Substitutions in an antibody Fv directed at a Paraglaciecola toxin

The target is a toxin from Paraglaciecola sp. MB-3u-78, or possibly one domain of it: MKYKLHQEAIEDLKEIGRYTLKHHGKNQRNIYLQGINKHFESLADMPLMGRPRNEIKEGYYSSEYKKHVIFYLIQENFIEVLGVLHETMLPERHL

The starting binder is an antibody Fv, made of a VH and a VL domain: VH: QVQLKESGPGLVAPSQSLSITCTVSGFSLTDYDVHWVRQPPGKGLEWLGVIYDDDDTKYNSALMSRVSISKDNSKSQVFLKMKSLQTDDTAMYYCARLDGSRTYPLEREEYWGQGTSVTVSS VL: QAVVTQESALTTSPGETVTLTCRSSTGAVGILHYANWVQEKPDHLFTGLIGGISNRFPGVPARFSGSLIGDKAALTITGAQTEDEAIYFCALRYNGEYVFGGGTKLTVL

Here is the predicted structure of the unmutated complex.
Amino acid sequence: MKYKLHQEAIEDLKEIGRYTLKHHGKNQRNIYLQGINKHFESLADMPLMGRPRNEIKEGYYSSEYKKHVIFYLIQENFIEVLGVLHETMLPERHL
Amino acid sequence: QVQLKESGPGLVAPSQSLSITCTVSGFSLTDYDVHWVRQPPGKGLEWLGVIYDDDDTKYNSALMSRVSISKDNSKSQVFLKMKSLQTDDTAMYYCARLDGSRTYPLEREEYWGQGTSVTVSS
Amino acid sequence: QAVVTQESALTTSPGETVTLTCRSSTGAVGILHYANWVQEKPDHLFTGLIGGISNRFPGVPARFSGSLIGDKAALTITGAQTEDEAIYFCALRYNGEYVFGGGTKLTVL
Repeated sequence: MKYKLHQEAIEDLKEIGRYTLKHHGKNQRNIYLQGINKHFESLADMPLMGRPRNEIKEGYYSSEYKKHVIFYLIQENFIEVLGVLHETMLPERHL
Repeated sequence: QVQLKESGPGLVAPSQSLSITCTVSGFSLTDYDVHWVRQPPGKGLEWLGVIYDDDDTKYNSALMSRVSISKDNSKSQVFLKMKSLQTDDTAMYYCARLDGSRTYPLEREEYWGQGTSVTVSS
Repeated sequence: QAVVTQESALTTSPGETVTLTCRSSTGAVGILHYANWVQEKPDHLFTGLIGGISNRFPGVPARFSGSLIGDKAALTITGAQTEDEAIYFCALRYNGEYVFGGGTKLTVL
């Protein structure tokens, strides 16, 4: 199974790349972005390894990679990556 | 301490181009993104675009054929250019340092310039 | 292109709790829309209030809070004060672009 990136997720990866390059250098940026991409491939191979997030929106899934949380949808023949958020950006889930 | 200040032409004739300069202080343009937003008289806000700390840009897709953003990091200046102005481009124009990052929580701060008035009139 | 909708006007009184909402034409507002709230006072004075749905900016009074309520982002003012009379805009993020709502004029009588 393949994965596709929504434009919003592409923008998130650009932001991550800018930050990691500036604060951690080119080598660490490349390692981190490659790690995220490999995680996308793993999710495409095993889409149900992520956590269902129907409380956020019906059909949403999430999966963690280091400091980030990947949000995605499972389609018939691929997954759609919706966004890649920093773990601290998640809204409060409890009342 | 953090300040943004716009300077523009005030009055522009239809079909001409607009140039506005945003001068920033209290932070480096290599560390923060700068956004452009406008407000037509008696109306709401319209986002025009952003220039990122690495000089990449993103524009409002409805306006992107007419809008260009650039900057000079050493002079702490951000430039908005718009072409083919019409009377409905009359607005207050603002530069702002908005909280837009959802991938790294660097700082949870937002600063707006005072705005500059641009009137497009023949 | 997405349309972001807010109440055009609301009226409250000092000490009351009022909730302003922010709706997306594309569906339910969620975490990925990264809702922001900004206040406009007379003479084009803009002050950021809330970023990322619920994160209050430094110096913003604790009576301002952001949340998701149903399908909408919400700004709640608990114990409104006369100085809270202003226009309030929300902004939602779509594909790296921002779309502002039309603004809510809040009157405090």

Residues are numbered sequentially along each chain rather than by an antibody scheme. Binder residues are marked VH or VL, and unmarked residues belong to the target. All structures and binding outcomes here come from computation, not measurement.

The site includes a helix that presents acidic Glu8, Glu11, Asp12 and Glu15, followed by basic Arg18 and Lys22. Beside it lie strand residues such as Phe71, Leu85 and His86, and a stretch running from Met89 toward the C-terminus. Initially, CDR-H3 lies between helix and strands, CDR-H1 and CDR-H2 face the basic part of the helix, CDR-L3 meets Glu8, and CDR-L1 covers Leu85 and its neighbors. Each variant is compared with the parent sequence, meaning the best design up to that point.

In the VH Y52D variant, predicted recognition of the target is poorer. In CDR-H2, VH Tyr52 packs against Arg18, and the aspartate replaces that packing with a salt bridge. However, VH Lys58 loses its salt bridge to Glu11, and VH Asp31 a backbone hydrogen bond to Lys22. The new charge pair apparently does not make up for these losses here, and the parent stands.

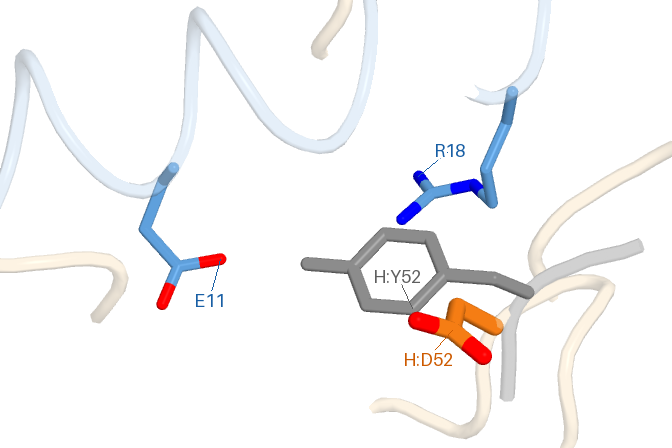
VH Y52D near Glu11 and Arg18, with the old side chain gray, the new one orange and target residues blue. Throughout, dashed lines are the polar contacts of just the one model drawn; only those that persist from model to model count as bonds in the text.

With VH T103Q, the modelled binder grips the target about as well as before. Both side chains pack against Asp12, Glu15 and Ile16 from CDR-H3. Threonine hydrogen-bonds to Glu15 and makes a backbone hydrogen bond with His68, whereas glutamine bonds to Asp12 and the Val84 backbone. One polar arrangement seems to stand in for another, and threonine stays.

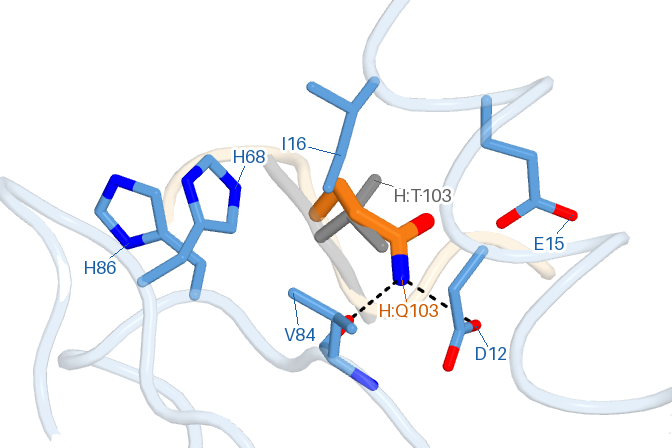
VH T103Q among Asp12, Glu15, Ile16, His68, Val84 and His86.

The VH S101R variant is predicted to be a stronger binder than its parent. The serine, in CDR-H3, only grazes Glu15 and Met89, while the longer arginine packs against Glu15. VH Arg102 gains a backbone hydrogen bond to Glu15, and VH Asp54 and Asp56 form salt bridges with Arg18. Added positive charge plausibly suits this acidic surface, although the arginine makes no salt bridge itself. This variant becomes the parent sequence.

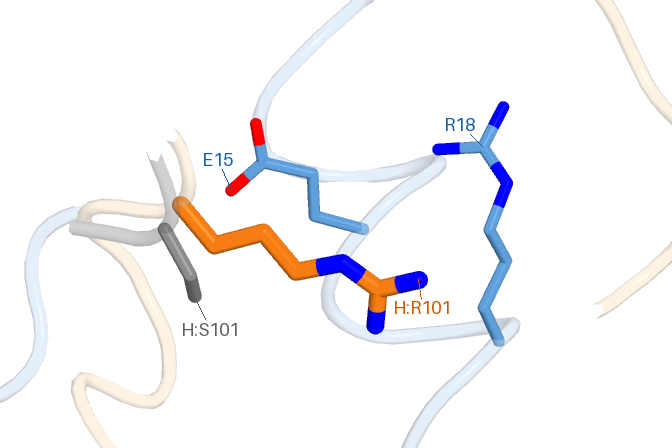
VH S101R with Glu15 and Arg18.

Carrying VH Y52D and VL I31E, the binder is expected to attach more firmly. VH Asp52 again pairs with Arg18, while VH Asp54 and Asp56 let go of it. In CDR-L1, VL Ile31 rests on Leu85, Leu90 and Pro91. The glutamate packs on Phe71, Leu90 and Pro91 and adds salt bridges to Arg53 and Arg93, so it suits a nonpolar patch bordered by positive charge. Since VH Y52D alone was unfavorable, the glutamate is the likelier contributor, though this comparison cannot separate them. Both are carried forward.

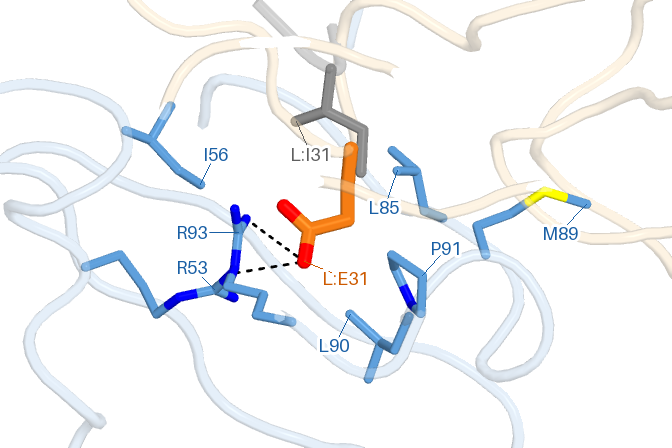
VL I31E with Arg53, Ile56, Leu85, Met89, Leu90, Pro91 and Arg93.

VH D31L together with VL Y94R is predicted to reduce affinity greatly. In CDR-H1, a salt bridge to Lys22 gives way to simple leucine packing. VL position 94, in CDR-L3, hardly reaches Glu8 with either side chain, but nearby VL Arg93 and Gly96 lose their bonds to that residue. Either substitution could be responsible, and neither is kept.

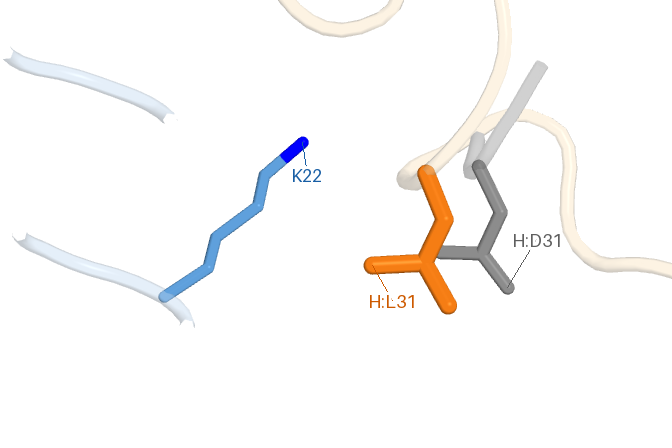
VH D31L beside Lys22.

Set against the parent sequence, the VH D53R variant binds about the same in the model. This CDR-H2 position gives up a salt bridge to Lys22 and puts an arginine against the like-charged Arg18. Meanwhile VH Asp54 pairs with Lys14 and Arg18, and VH Asp56 with Lys14. These neighboring acids may compensate for the charge reversal. The parent is unchanged.

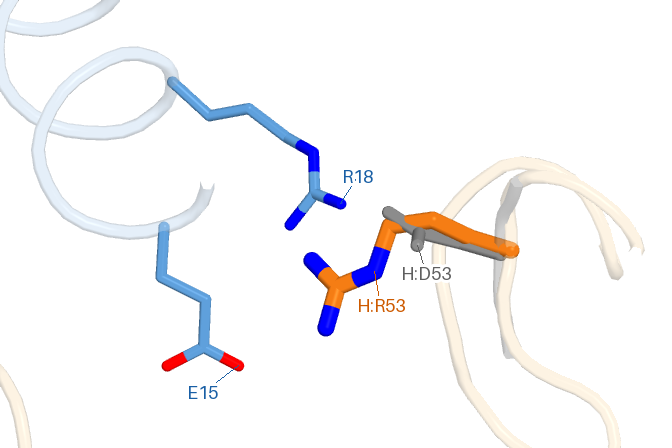
VH D53R near Glu15 and Arg18, with the old binder laid onto the new pose.

In the variant with VH T103M and VL G96R, computed recognition is poorer. Methionine has no side-chain hydroxyl to bond with Glu15, and it trades packing on Asp12 and Ile16 for Met89. In CDR-L3, the arginine keeps the glycine's backbone hydrogen bond to Glu8 and adds a salt bridge to Glu11, but VL Asn95 loses its own bond to Glu8. The cost cannot be assigned to one substitution, and both are dropped.

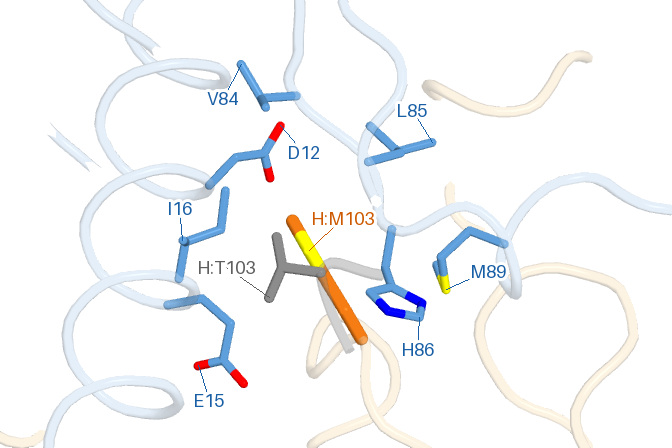
VH T103M with Asp12, Glu15, Ile16, Val84, Leu85, His86 and Met89.

With VL G96E, the binder is predicted to grip the target far worse. The backbone hydrogen bond to Glu8 survives, but the new side chain lies against Glu8 and brings its negative charge close to Glu11. Repulsion may contribute, though the earlier variant with arginine here also fared worse, so this position may simply accommodate side chains poorly. Glycine is retained.

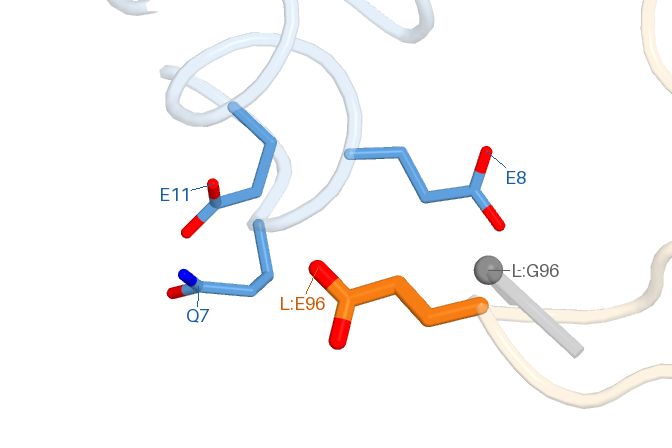
VL G96E with Gln7, Glu8 and Glu11.

The VL Y94I variant is modelled as neither stronger nor weaker than its parent. The tyrosine only brushes Glu8, and isoleucine makes no lasting contact. VL Asn95 loses its backbone hydrogen bond to Glu8 without evident cost. The substitution is not adopted.

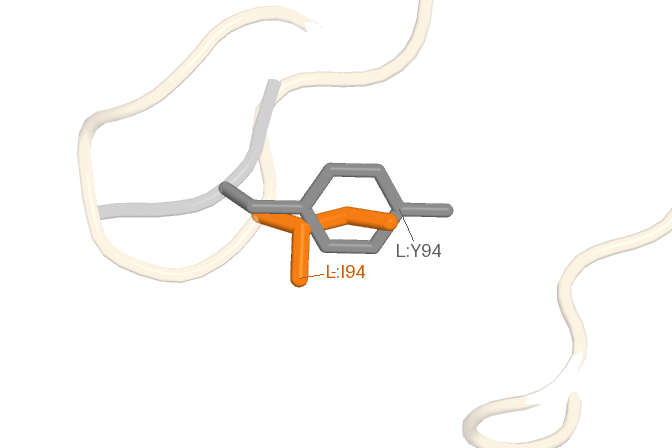
VL Y94I, with no target residue close enough to draw.

Carrying VL Y94S, the binder is expected to attach with about equal firmness. Serine, like tyrosine, scarcely meets Glu8. With both a small polar and a branched nonpolar replacement tolerated, the aromatic ring seems to contribute little. The parent keeps its tyrosine.

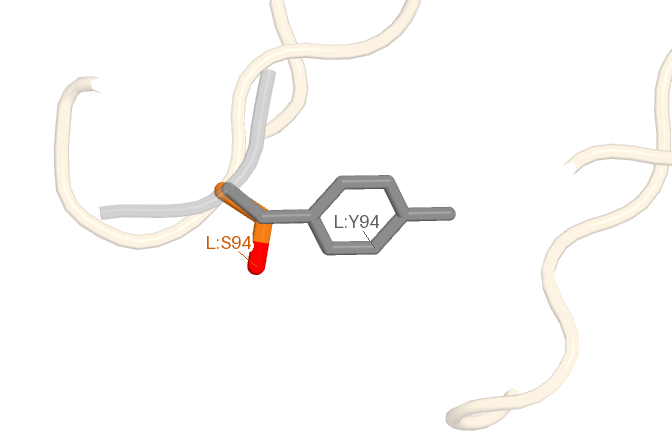
VL Y94S, with no target residue near enough to show.

VL Y34S is predicted to enhance affinity. VL Tyr34, in CDR-L1, packs against Met89, whereas serine has no persistent contact with the target. The contacts do not explain the gain, though removing a bulky ring might let the surrounding loops settle more comfortably. This variant becomes the parent sequence.

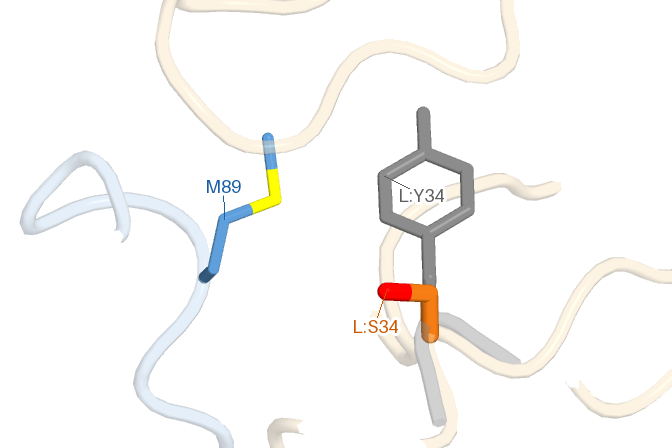
VL Y34S near Met89.

Against this parent, the variant with VH R102H and VL G30Y binds more weakly in the model. Histidine keeps the backbone pairing with His86 and touches Met89, but loses the arginine's packing on Leu85 and its salt bridges to Glu8 and Asp12, which VH Arg101 takes over. In CDR-L1, tyrosine packs on Ile56, Tyr60 and Phe71 where glycine made little contact, while VL Leu32 loses Tyr60. The shorter, mostly neutral histidine may suit the acidic pair less well, but the tyrosine could also be the cause. Neither is kept.

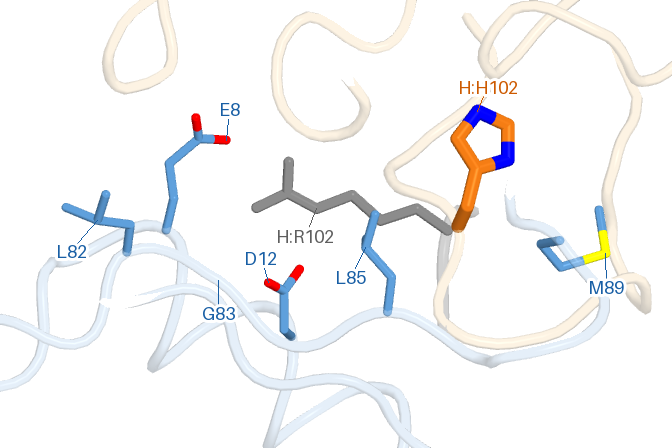
VH R102H with Glu8, Asp12, Leu82, Gly83, Leu85 and Met89.

In the VL N95V variant, predicted recognition is poorer. Valine preserves the CDR-L3 backbone hydrogen bond to Glu8 and adds packing on Gln7, Glu8 and Glu11, while VL Glu31 exchanges Phe71 for Ile56. A branched nonpolar group may be a poor neighbor for these polar residues, however closely it packs. Asparagine stays.

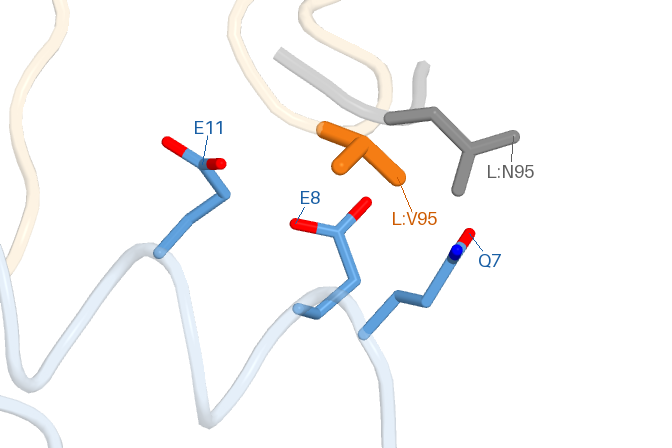
VL N95V with Gln7, Glu8 and Glu11, the old binder being laid onto the new pose.

With VL E31I, which restores the starting residue, the modelled grip is far worse. Isoleucine packs on Ile56, Leu90, Pro91 and His94 but cannot form the salt bridges to Arg53 and Arg93. VL Asn55 also loses its hydrogen bond to the Thr88 backbone. This reversal isolates the glutamate's contribution and suggests that its charge matters more than nonpolar packing alone. The glutamate remains.

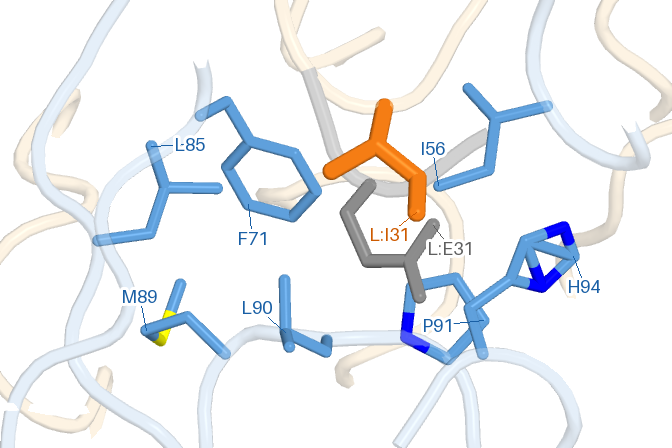
VL E31I with Ile56, Phe71, Leu85, Met89, Leu90, Pro91 and His94.

The VL G96P variant is predicted to be a much weaker binder than its parent. Proline packs against Glu11, but it lacks an amide hydrogen and restricts the backbone, and the hydrogen bond to Glu8 disappears. Since variants with arginine or glutamate keep that bond and still fare worse, glycine's small size or flexibility probably matters too. The parent stands.

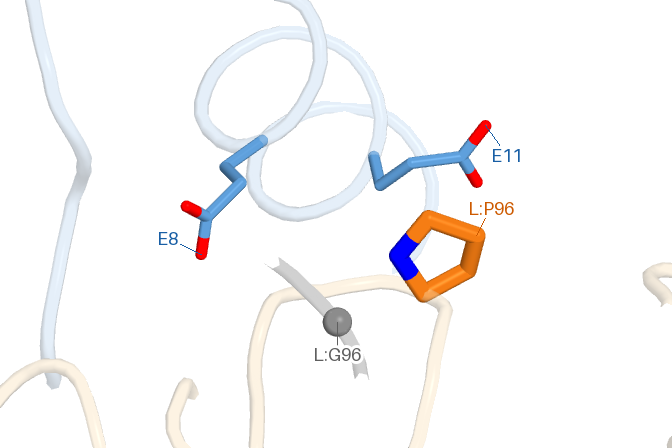
VL G96P with Glu8 and Glu11.

The best design overall carries VH Y52D, VH S101R, VL I31E and VL Y34S. It is predicted to bind far better than the starting Fv, and its interface is modelled with confidence.

Its sequence is: VH: QVQLKESGPGLVAPSQSLSITCTVSGFSLTDYDVHWVRQPPGKGLEWLGVIDDDDDTKYNSALMSRVSISKDNSKSQVFLKMKSLQTDDTAMYYCARLDGRRTYPLEREEYWGQGTSVTVSS VL: QAVVTQESALTTSPGETVTLTCRSSTGAVGELHSANWVQEKPDHLFTGLIGGISNRFPGVPARFSGSLIGDKAALTITGAQTEDEAIYFCALRYNGEYVFGGGTKLTVL

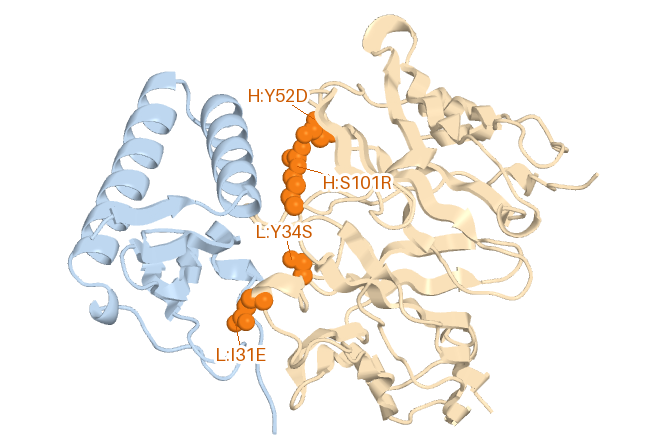
The final complex, with the target pale blue, the binder pale orange and the side chains that differ from the start as orange spheres.

The predictions favor a binder that meets each charged region of this target with the opposite charge. The clearest case is glutamate at VL 31, which reaches Arg53 and Arg93 while packing on Phe71, Leu90 and Pro91. Opposite the acidic helix, VH Arg102 pairs with Glu8 and Asp12, and VL Arg93 with Glu8. Arginine is also favored at VH 101, although it has no steady contact in the final model. VH 103 accepts a polar threonine or glutamine. Nonpolar contact comes from VH Tyr104, Pro105 and Leu106 and from VL Leu32, while VL framework residues 68 to 70 lie along the target's C-terminal stretch.

The predictions also favor serine over tyrosine at VL 34 and glycine at VL 96. VL 94 tolerates isoleucine or serine, and VH 53 even a charge reversal, while the benefit of aspartate at VH 52 is unproven. They argue against isoleucine at VL 31, valine at VL 95, and glutamate or proline at VL 96, and against assuming that an added contact will raise predicted affinity.